Antibody Fv variants against the divalent-cation tolerance protein CutA

The target is the divalent-cation tolerance protein CutA: MTEDSLCFVYITASSKGEANSIGELLVQQKLAACVNIFDEMTSIYRWQGKIEKSSEFVIIAKTHQLLVDDLCEKVKQIHSYECPCIVSIPVEGGNHEFLDWIGQQVIERK

The starting Fv, with its heavy chain (HC) and light chain (LC) each numbered sequentially: VH: QVQLVQSGAEVKKPGSSVKVSCKASGGIFRDYSISWVRQAPGQGLEWMGGIISLLGRTNYAQKFQGRVTITADESTSTAYMELSSLRSEDTAVYYCARRSVFSFAPDRGVVWGQGTMVTVSS VL: QSVLTQPPSVSGAPGQRVTISCTGGNSNVDLGYAVHWYQQLPGAAPKLLIYGGDSRASGVPDRFSGSQSGTSASLAITGLQADDEADYYCQSRDSSDRIYFFGGGTQLTVL

In silico complex, binder last:
Amino acid sequence: MTEDSLCFVYITASSKGEANSIGELLVQQKLAACVNIFDEMTSIYRWQGKIEKSSEFVIIAKTHQLLVDDLCEKVKQIHSYECPCIVSIPVEGGNHEFLDWIGQQVIERK
Amino acid sequence: QVQLVQSGAEVKKPGSSVKVSCKASGGIFRDYSISWVRQAPGQGLEWMGGIISLLGRTNYAQKFQGRVTITADESTSTAYMELSSLRSEDTAVYYCARRSVFSFAPDRGVVWGQGTMVTVSS
Amino acid sequence: QSVLTQPPSVSGAPGQRVTISCTGGNSNVDLGYAVHWYQQLPGAAPKLLIYGGDSRASGVPDRFSGSQSGTSASLAITGLQADDEADYYCQSRDSSDRIYFFGGGTQLTVL
């Protein structure tokens, strides 16, 4: 597993309990090496012609590019919303020892 | 404010069909999932099926597969549930319920219609 | 196929705390989908109380709370009031076929 194929996956949830459940499952199944769960953030969006605000929770999963489809499908299976935000962000570099560790913690795919 | 308004009560004979409508006000219709839930007198809630126009998806509970058809007309913001081959045990209140498919939407919760009483008697 | 088990009834005195459990069919299987809780007053449509396992719907007082761990979920009501007398339902979803299920319902009596 090479460090040049790593990515973060950005996921949003509407409750902390759901964010925790998603994060725990992803690590338990080795679909992510680790996750960060941020406390409430403000989401700003257009809705019915007006600008609205709400609060959500962010999950950042650190994983390998080859696992993103499996990760996305697993999150869709348990997410309480039918069209959840699940997007990948490629990692272009960083601390090589940490990036190597990510690759060692996830499911090995060939 | 979002409201779901359902069609009025119906009395039907066994073997016939019923089609209940659910009209939504406000919002972009395709950004919502619409579910149909029924409740027989003195009984609990029973999920029948749902439709999500954004995803092109319709799902039915196994018990109703083959007898229920759920459709939507986006131009009128109206969902429909048609139940065929009616029997006396189909006597129930039929509800539509709506929830945004997006976690950021301001209506985080489920909005219910007022219910439609369908009585099946010979 | 998953079955959600709730006690058929619970009771409490005004001002007290009650809990209502909701348990998935296989106790060794995680509840993947976050559970929703509904209140149904006599003669009315159901109303959402708790979504995503632990978050209150808009307008729901904070004496209503939800929690979820492993194979079970719980609704807690503190400061019990006479108008809390209602039927309460949990709801989950089968992740494999996206079929929703309600628990059998719990009748809360306020004595």

All structures and binding outcomes here are computed, not measured.

The first variant, HC S103P in CDR-H3, is a poorer predicted binder than the starting design. The serine hydrogen bonds to target E56 and rests against target Y81, while the proline variant cannot be placed reliably on the target. Proline removes the hydroxyl and restricts the backbone, and either change could be responsible.

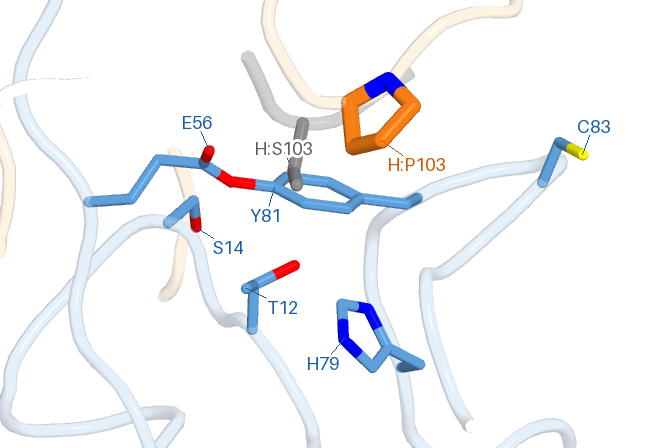
HC S103P near target E56 and Y81, with the old side chain in gray, the new one in orange and target residues in blue. Only one of the repeated predictions is pictured each time, with dashes for its possible hydrogen bonds; the description keeps to bonds found in a majority of the models.

With HC R99K, also in CDR-H3, predicted binding is stronger. Arginine hydrogen bonds to the backbone of target S80 and lies against target Y81. Lysine keeps the hydrogen bond and trades the Y81 contact for a salt bridge with target E82, suggesting that the shorter side chain positions its charge better. Among other changes, hydrogen bonds appear from HC Y32 to target Q48 and from HC S103 to target T12. This variant becomes the running best.

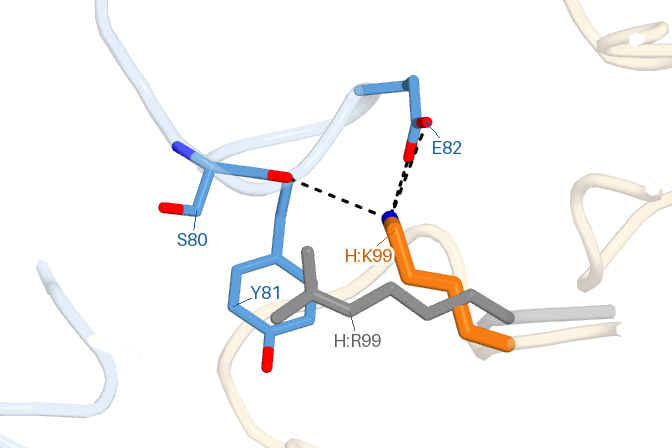
HC R99K beside target S80, Y81 and E82.

LC D54R in CDR-L2 comes out behind the running best in the prediction. Aspartate hydrogen bonds to the backbone of target G17. Arginine instead lies against G17 and reaches along that target helix, making a hydrogen bond to S21 and a salt bridge with E24. The Fv shifts, however, and the three polar contacts gained with HC R99K disappear, which may outweigh the new ones.

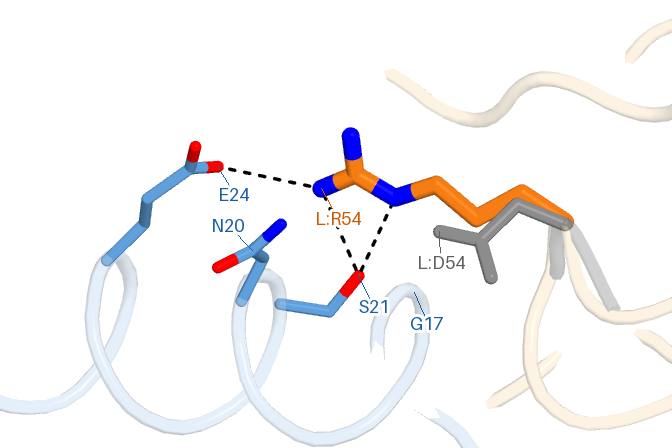
LC D54R with target G17, S21 and E24, the old binder overlaid on the new pose.

Predicted affinity is lower with HC A105S in CDR-H3. Alanine touches both target Y45 and W47, whereas the more polar serine keeps only W47. HC P106 picks up both rings, but HC K99 loses its salt bridge to target E82 and HC S103 its bond to target T12, so the cost may lie in how the whole loop settles.

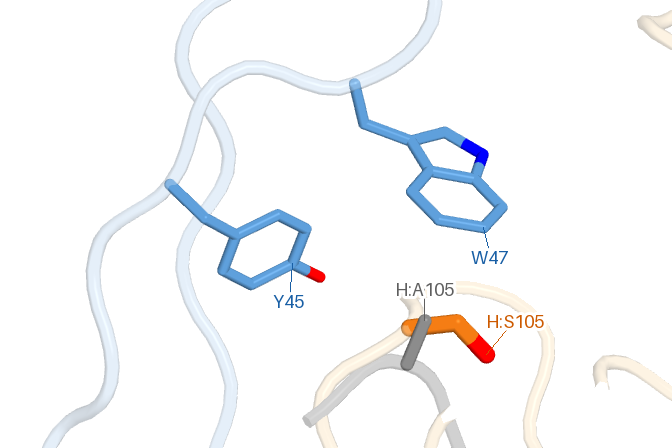
HC A105S next to target Y45 and W47.

LC L31Y in CDR-L1 scores below the running best. Leucine has no consistent target contact here, and tyrosine only grazes target L25, K74 and I78. Meanwhile CDR-H3 rearranges its contacts, again losing the salt bridge from HC K99 to target E82. The ring seems to add too little in this setting to compensate.

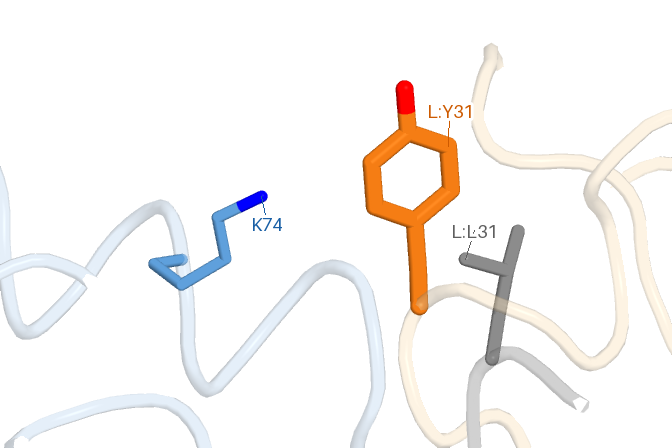
LC L31Y with target K74.

HC S103P, now made alongside HC K99, gives far weaker predicted binding. In the running best, serine hydrogen bonds to target T12 and E56 and sits against target A13 and Y81. Proline contacts target H79, Y81 and P84 but makes neither hydrogen bond. Nonpolar contact appears to be a poor substitute for the hydroxyl.

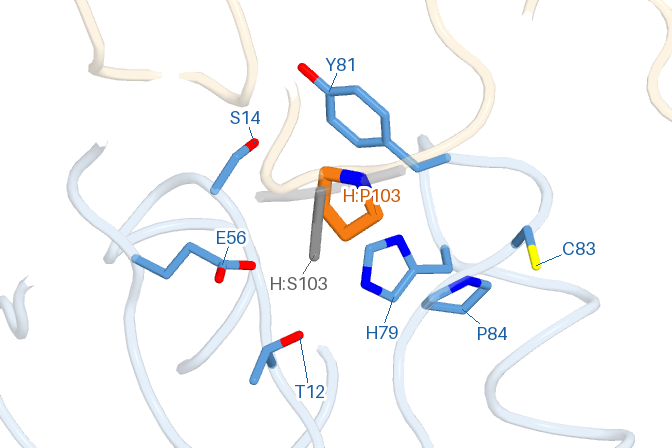
HC S103P among target T12, E56, H79, Y81 and P84.

HC S103V yields a poorer predicted binder than the running best. Valine fits against target A13, S14, E56, Y81 and P84, but its side chain cannot hydrogen bond to target T12 or E56. Since valine lacks proline's ring constraint, the shared loss of the hydroxyl is the simpler explanation for both replacements.

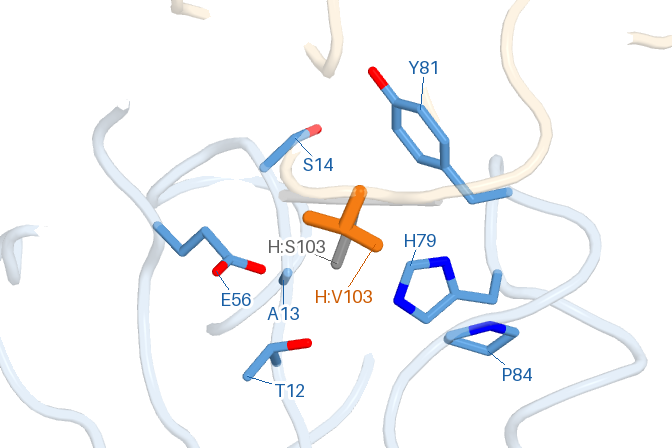
HC S103V among target T12, A13, S14, E56, Y81 and P84.

A variant combining LC D30G, G53N and S95G, one in each light-chain CDR, comes out ahead in the prediction. None of the old residues contacts the target consistently in the running best. LC G30 still does not, LC N53 brushes target G17, E18 and S21, and LC G95 just reaches target Q77. These faint contacts do not explain the gain, and no single replacement can be credited. All three join HC R99K in the running best.

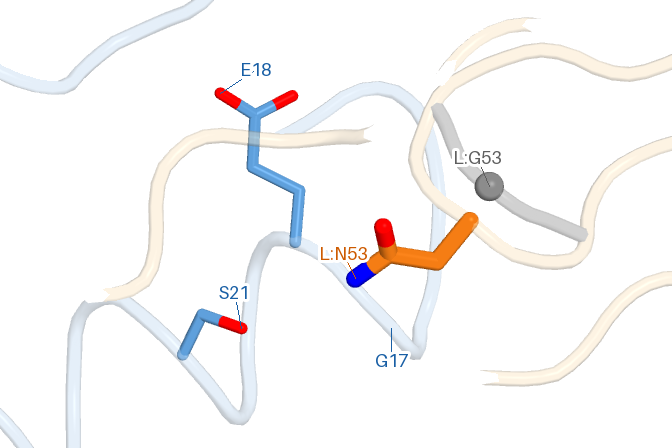
LC G53N beside target G17, E18 and S21.

With HC G26L, HC Y32I and LC D54F together, predicted affinity is far lower. Beforehand, in CDR-H1, HC G26 skims target Q48, and HC Y32 leans on target W47 and hydrogen bonds to Q48. LC D54 bonds to the backbone of target G17. The variant has no trustworthy pose, so its contacts are unknown. Isoleucine and phenylalanine cannot form side-chain hydrogen bonds, a plausible cost, but the three effects cannot be separated.

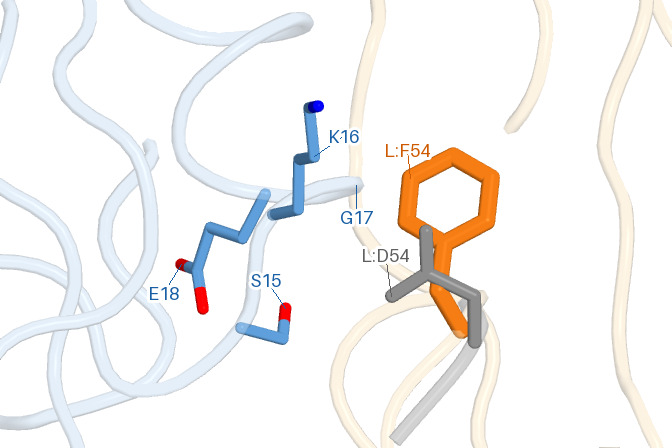
LC D54F near target S15, K16, G17 and E18, the variant overlaid on the earlier design's pose.

The combination of HC G26A, HC F104N and LC A34L scores far below the running best. HC F104 in CDR-H3 lies against target Y45 and W47, with backbone hydrogen bonds to target Y45 and S54. Asparagine keeps only the Y45 interactions. HC A26 loses a marginal contact with target Q48, and LC L34 in CDR-L1 presses on target E18, where alanine only grazed target E18 and S80. Taking a ring away from an aromatic patch is a likely cause, though this variant does not isolate it.

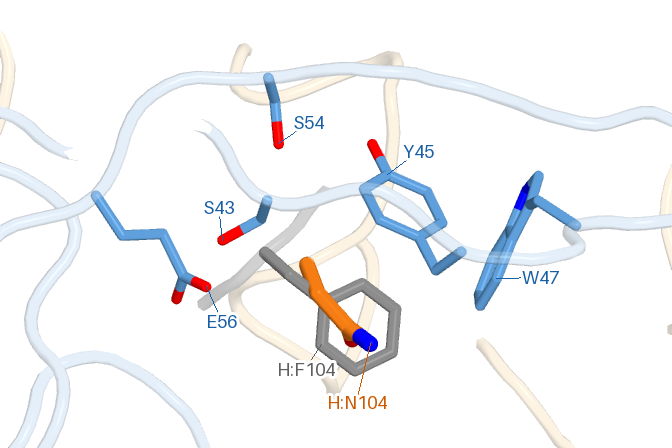
HC F104N with target Y45, W47 and S54.

HC A105S, repeated on the current running best, leaves predicted binding about the same and is not kept. Serine again holds target W47 and loses Y45, while HC P106 takes up both. This time HC K99 does not lose its salt bridge, which may be why the replacement is tolerated.

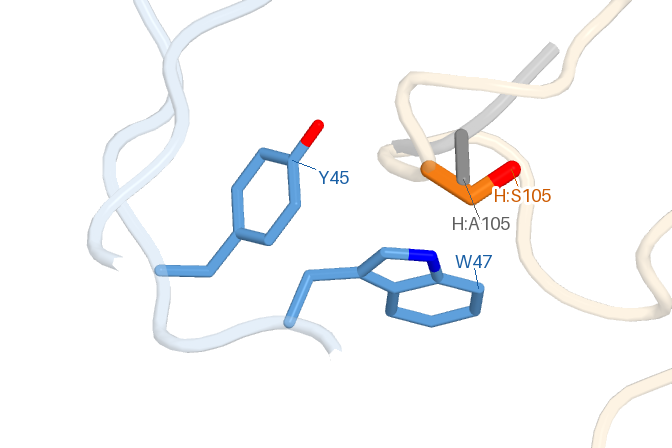
HC A105S beside target Y45 and W47.

LC L31I comes out about level in the prediction and is not carried forward. Leucine now lightly touches target L25 and I78, and isoleucine does the same, as might be expected of two similarly sized nonpolar side chains at the edge of an interface.

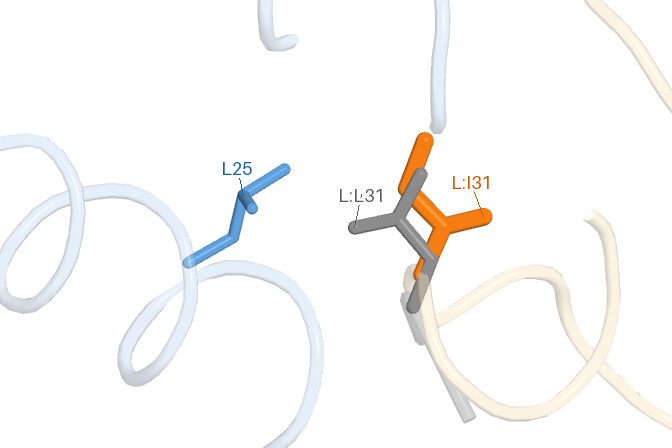
LC L31I near target L25.

HC G27T, HC S103N and LC G32N together make a far poorer predicted binder. HC position 27 in CDR-H1 stays in faint contact with target Q48. In CDR-L1, LC N32 settles against target S21, where glycine only brushed target S21 and I78. HC N103 keeps target Y81 but loses the contact with A13 and the hydrogen bonds to T12 and E56. Polarity alone may not be enough there, although the other replacements could contribute.

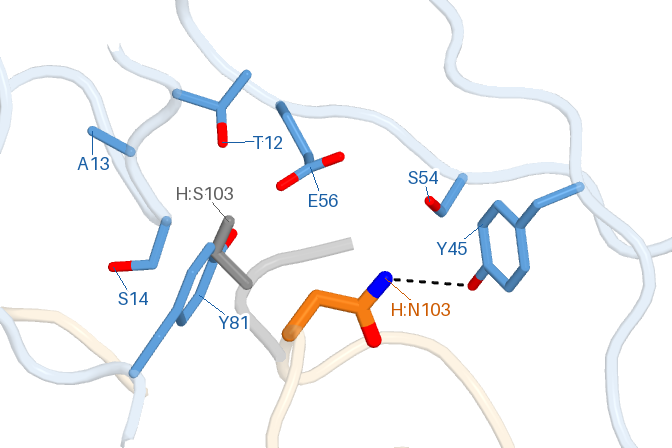
HC S103N among target T12, A13, E56 and Y81.

For HC F102I, HC R108Y and LC S55N combined, predicted binding is far weaker. In CDR-H3 of the running best, HC F102 contacts target W47 and C83, and HC R108 lies against target W47 and forms a salt bridge with target E52. LC S55 in CDR-L2 touches target S15. The variant yields no dependable placement. Losing the ring at HC 102 or the charge at HC 108 could matter, but the cause is unresolved.

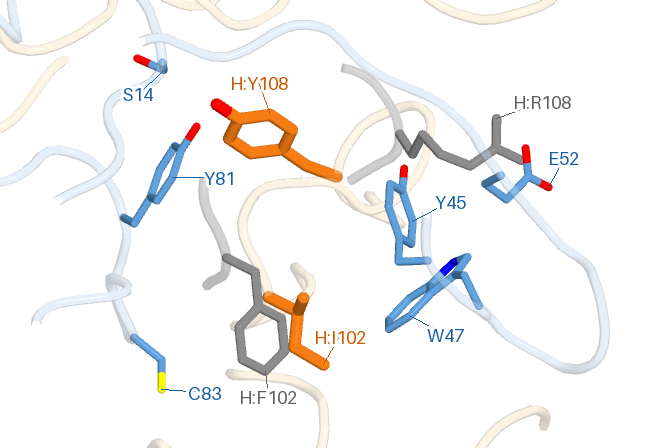
HC R108Y and HC F102I with target W47, E52 and C83.

LC L31Y, now made alongside LC G30, N53 and G95, gives higher predicted affinity and becomes the running best. Where leucine only skims target L25 and I78, tyrosine sits against L25 and hydrogen bonds to target K74, a pairing that suits a ring tipped with a hydroxyl. LC S96 also gains contact with target Q77, although HC R108 loses its salt bridge to target E52. The same replacement came out behind earlier, so its value depends on the light-chain background. The neighbouring LC G30 may let the loop seat the ring, but that is untested.

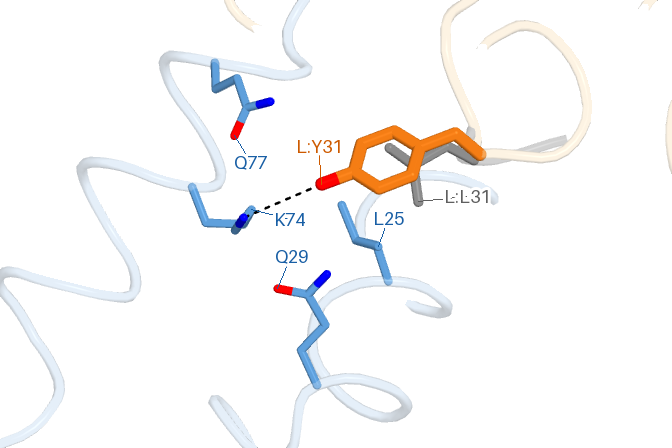
LC L31Y with target L25, Q29, K74 and Q77.

The best design overall carries HC R99K and LC D30G, L31Y, G53N and S95G, and is a far better predicted binder than the start, with a confidently modelled interface: VH: QVQLVQSGAEVKKPGSSVKVSCKASGGIFRDYSISWVRQAPGQGLEWMGGIISLLGRTNYAQKFQGRVTITADESTSTAYMELSSLRSEDTAVYYCARKSVFSFAPDRGVVWGQGTMVTVSS VL: QSVLTQPPSVSGAPGQRVTISCTGGNSNVGYGYAVHWYQQLPGAAPKLLIYGNDSRASGVPDRFSGSQSGTSASLAITGLQADDEADYYCQSRDGSDRIYFFGGGTQLTVL

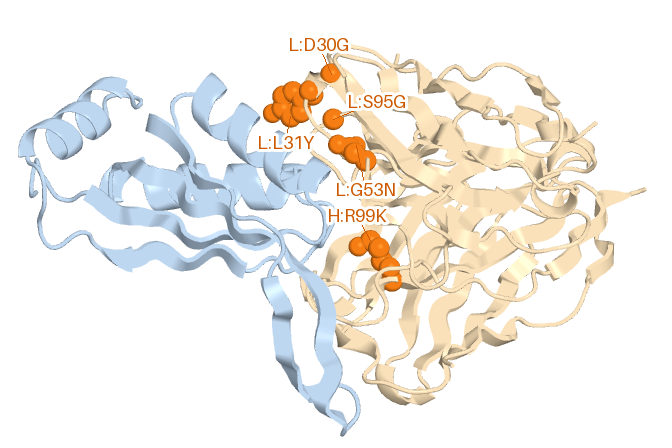
The whole final complex, with the target pale blue, the binder pale orange and side chains that differ from the start as orange spheres.

The predictions favor an interface carried by CDR-H3. They prefer lysine at HC 99, reaching target S80 and E82, and serine at HC 103, whose small hydroxyl side chain bonds to target E56. HC V101 pairs its backbone with target E82 and C83. The rings of HC F102 and F104 cover the target's Y45, W47 and C83 between them and appear worth keeping, though they were replaced only in combinations. Serine offers no advantage over alanine at HC 105.

On the light chain, the predictions favor aspartate at LC 54 against the backbone of target G17, and tyrosine at LC 31 against target L25 and K74 when LC G30, N53 and G95 accompany it. LC R93 and R98, never varied, bond to the target backbone between K76 and Y81. The changes to avoid, by these predictions, are replacing HC S103, putting a bulky side chain at LC 54, and adding peripheral contacts at the expense of the salt bridge between HC K99 and target E82.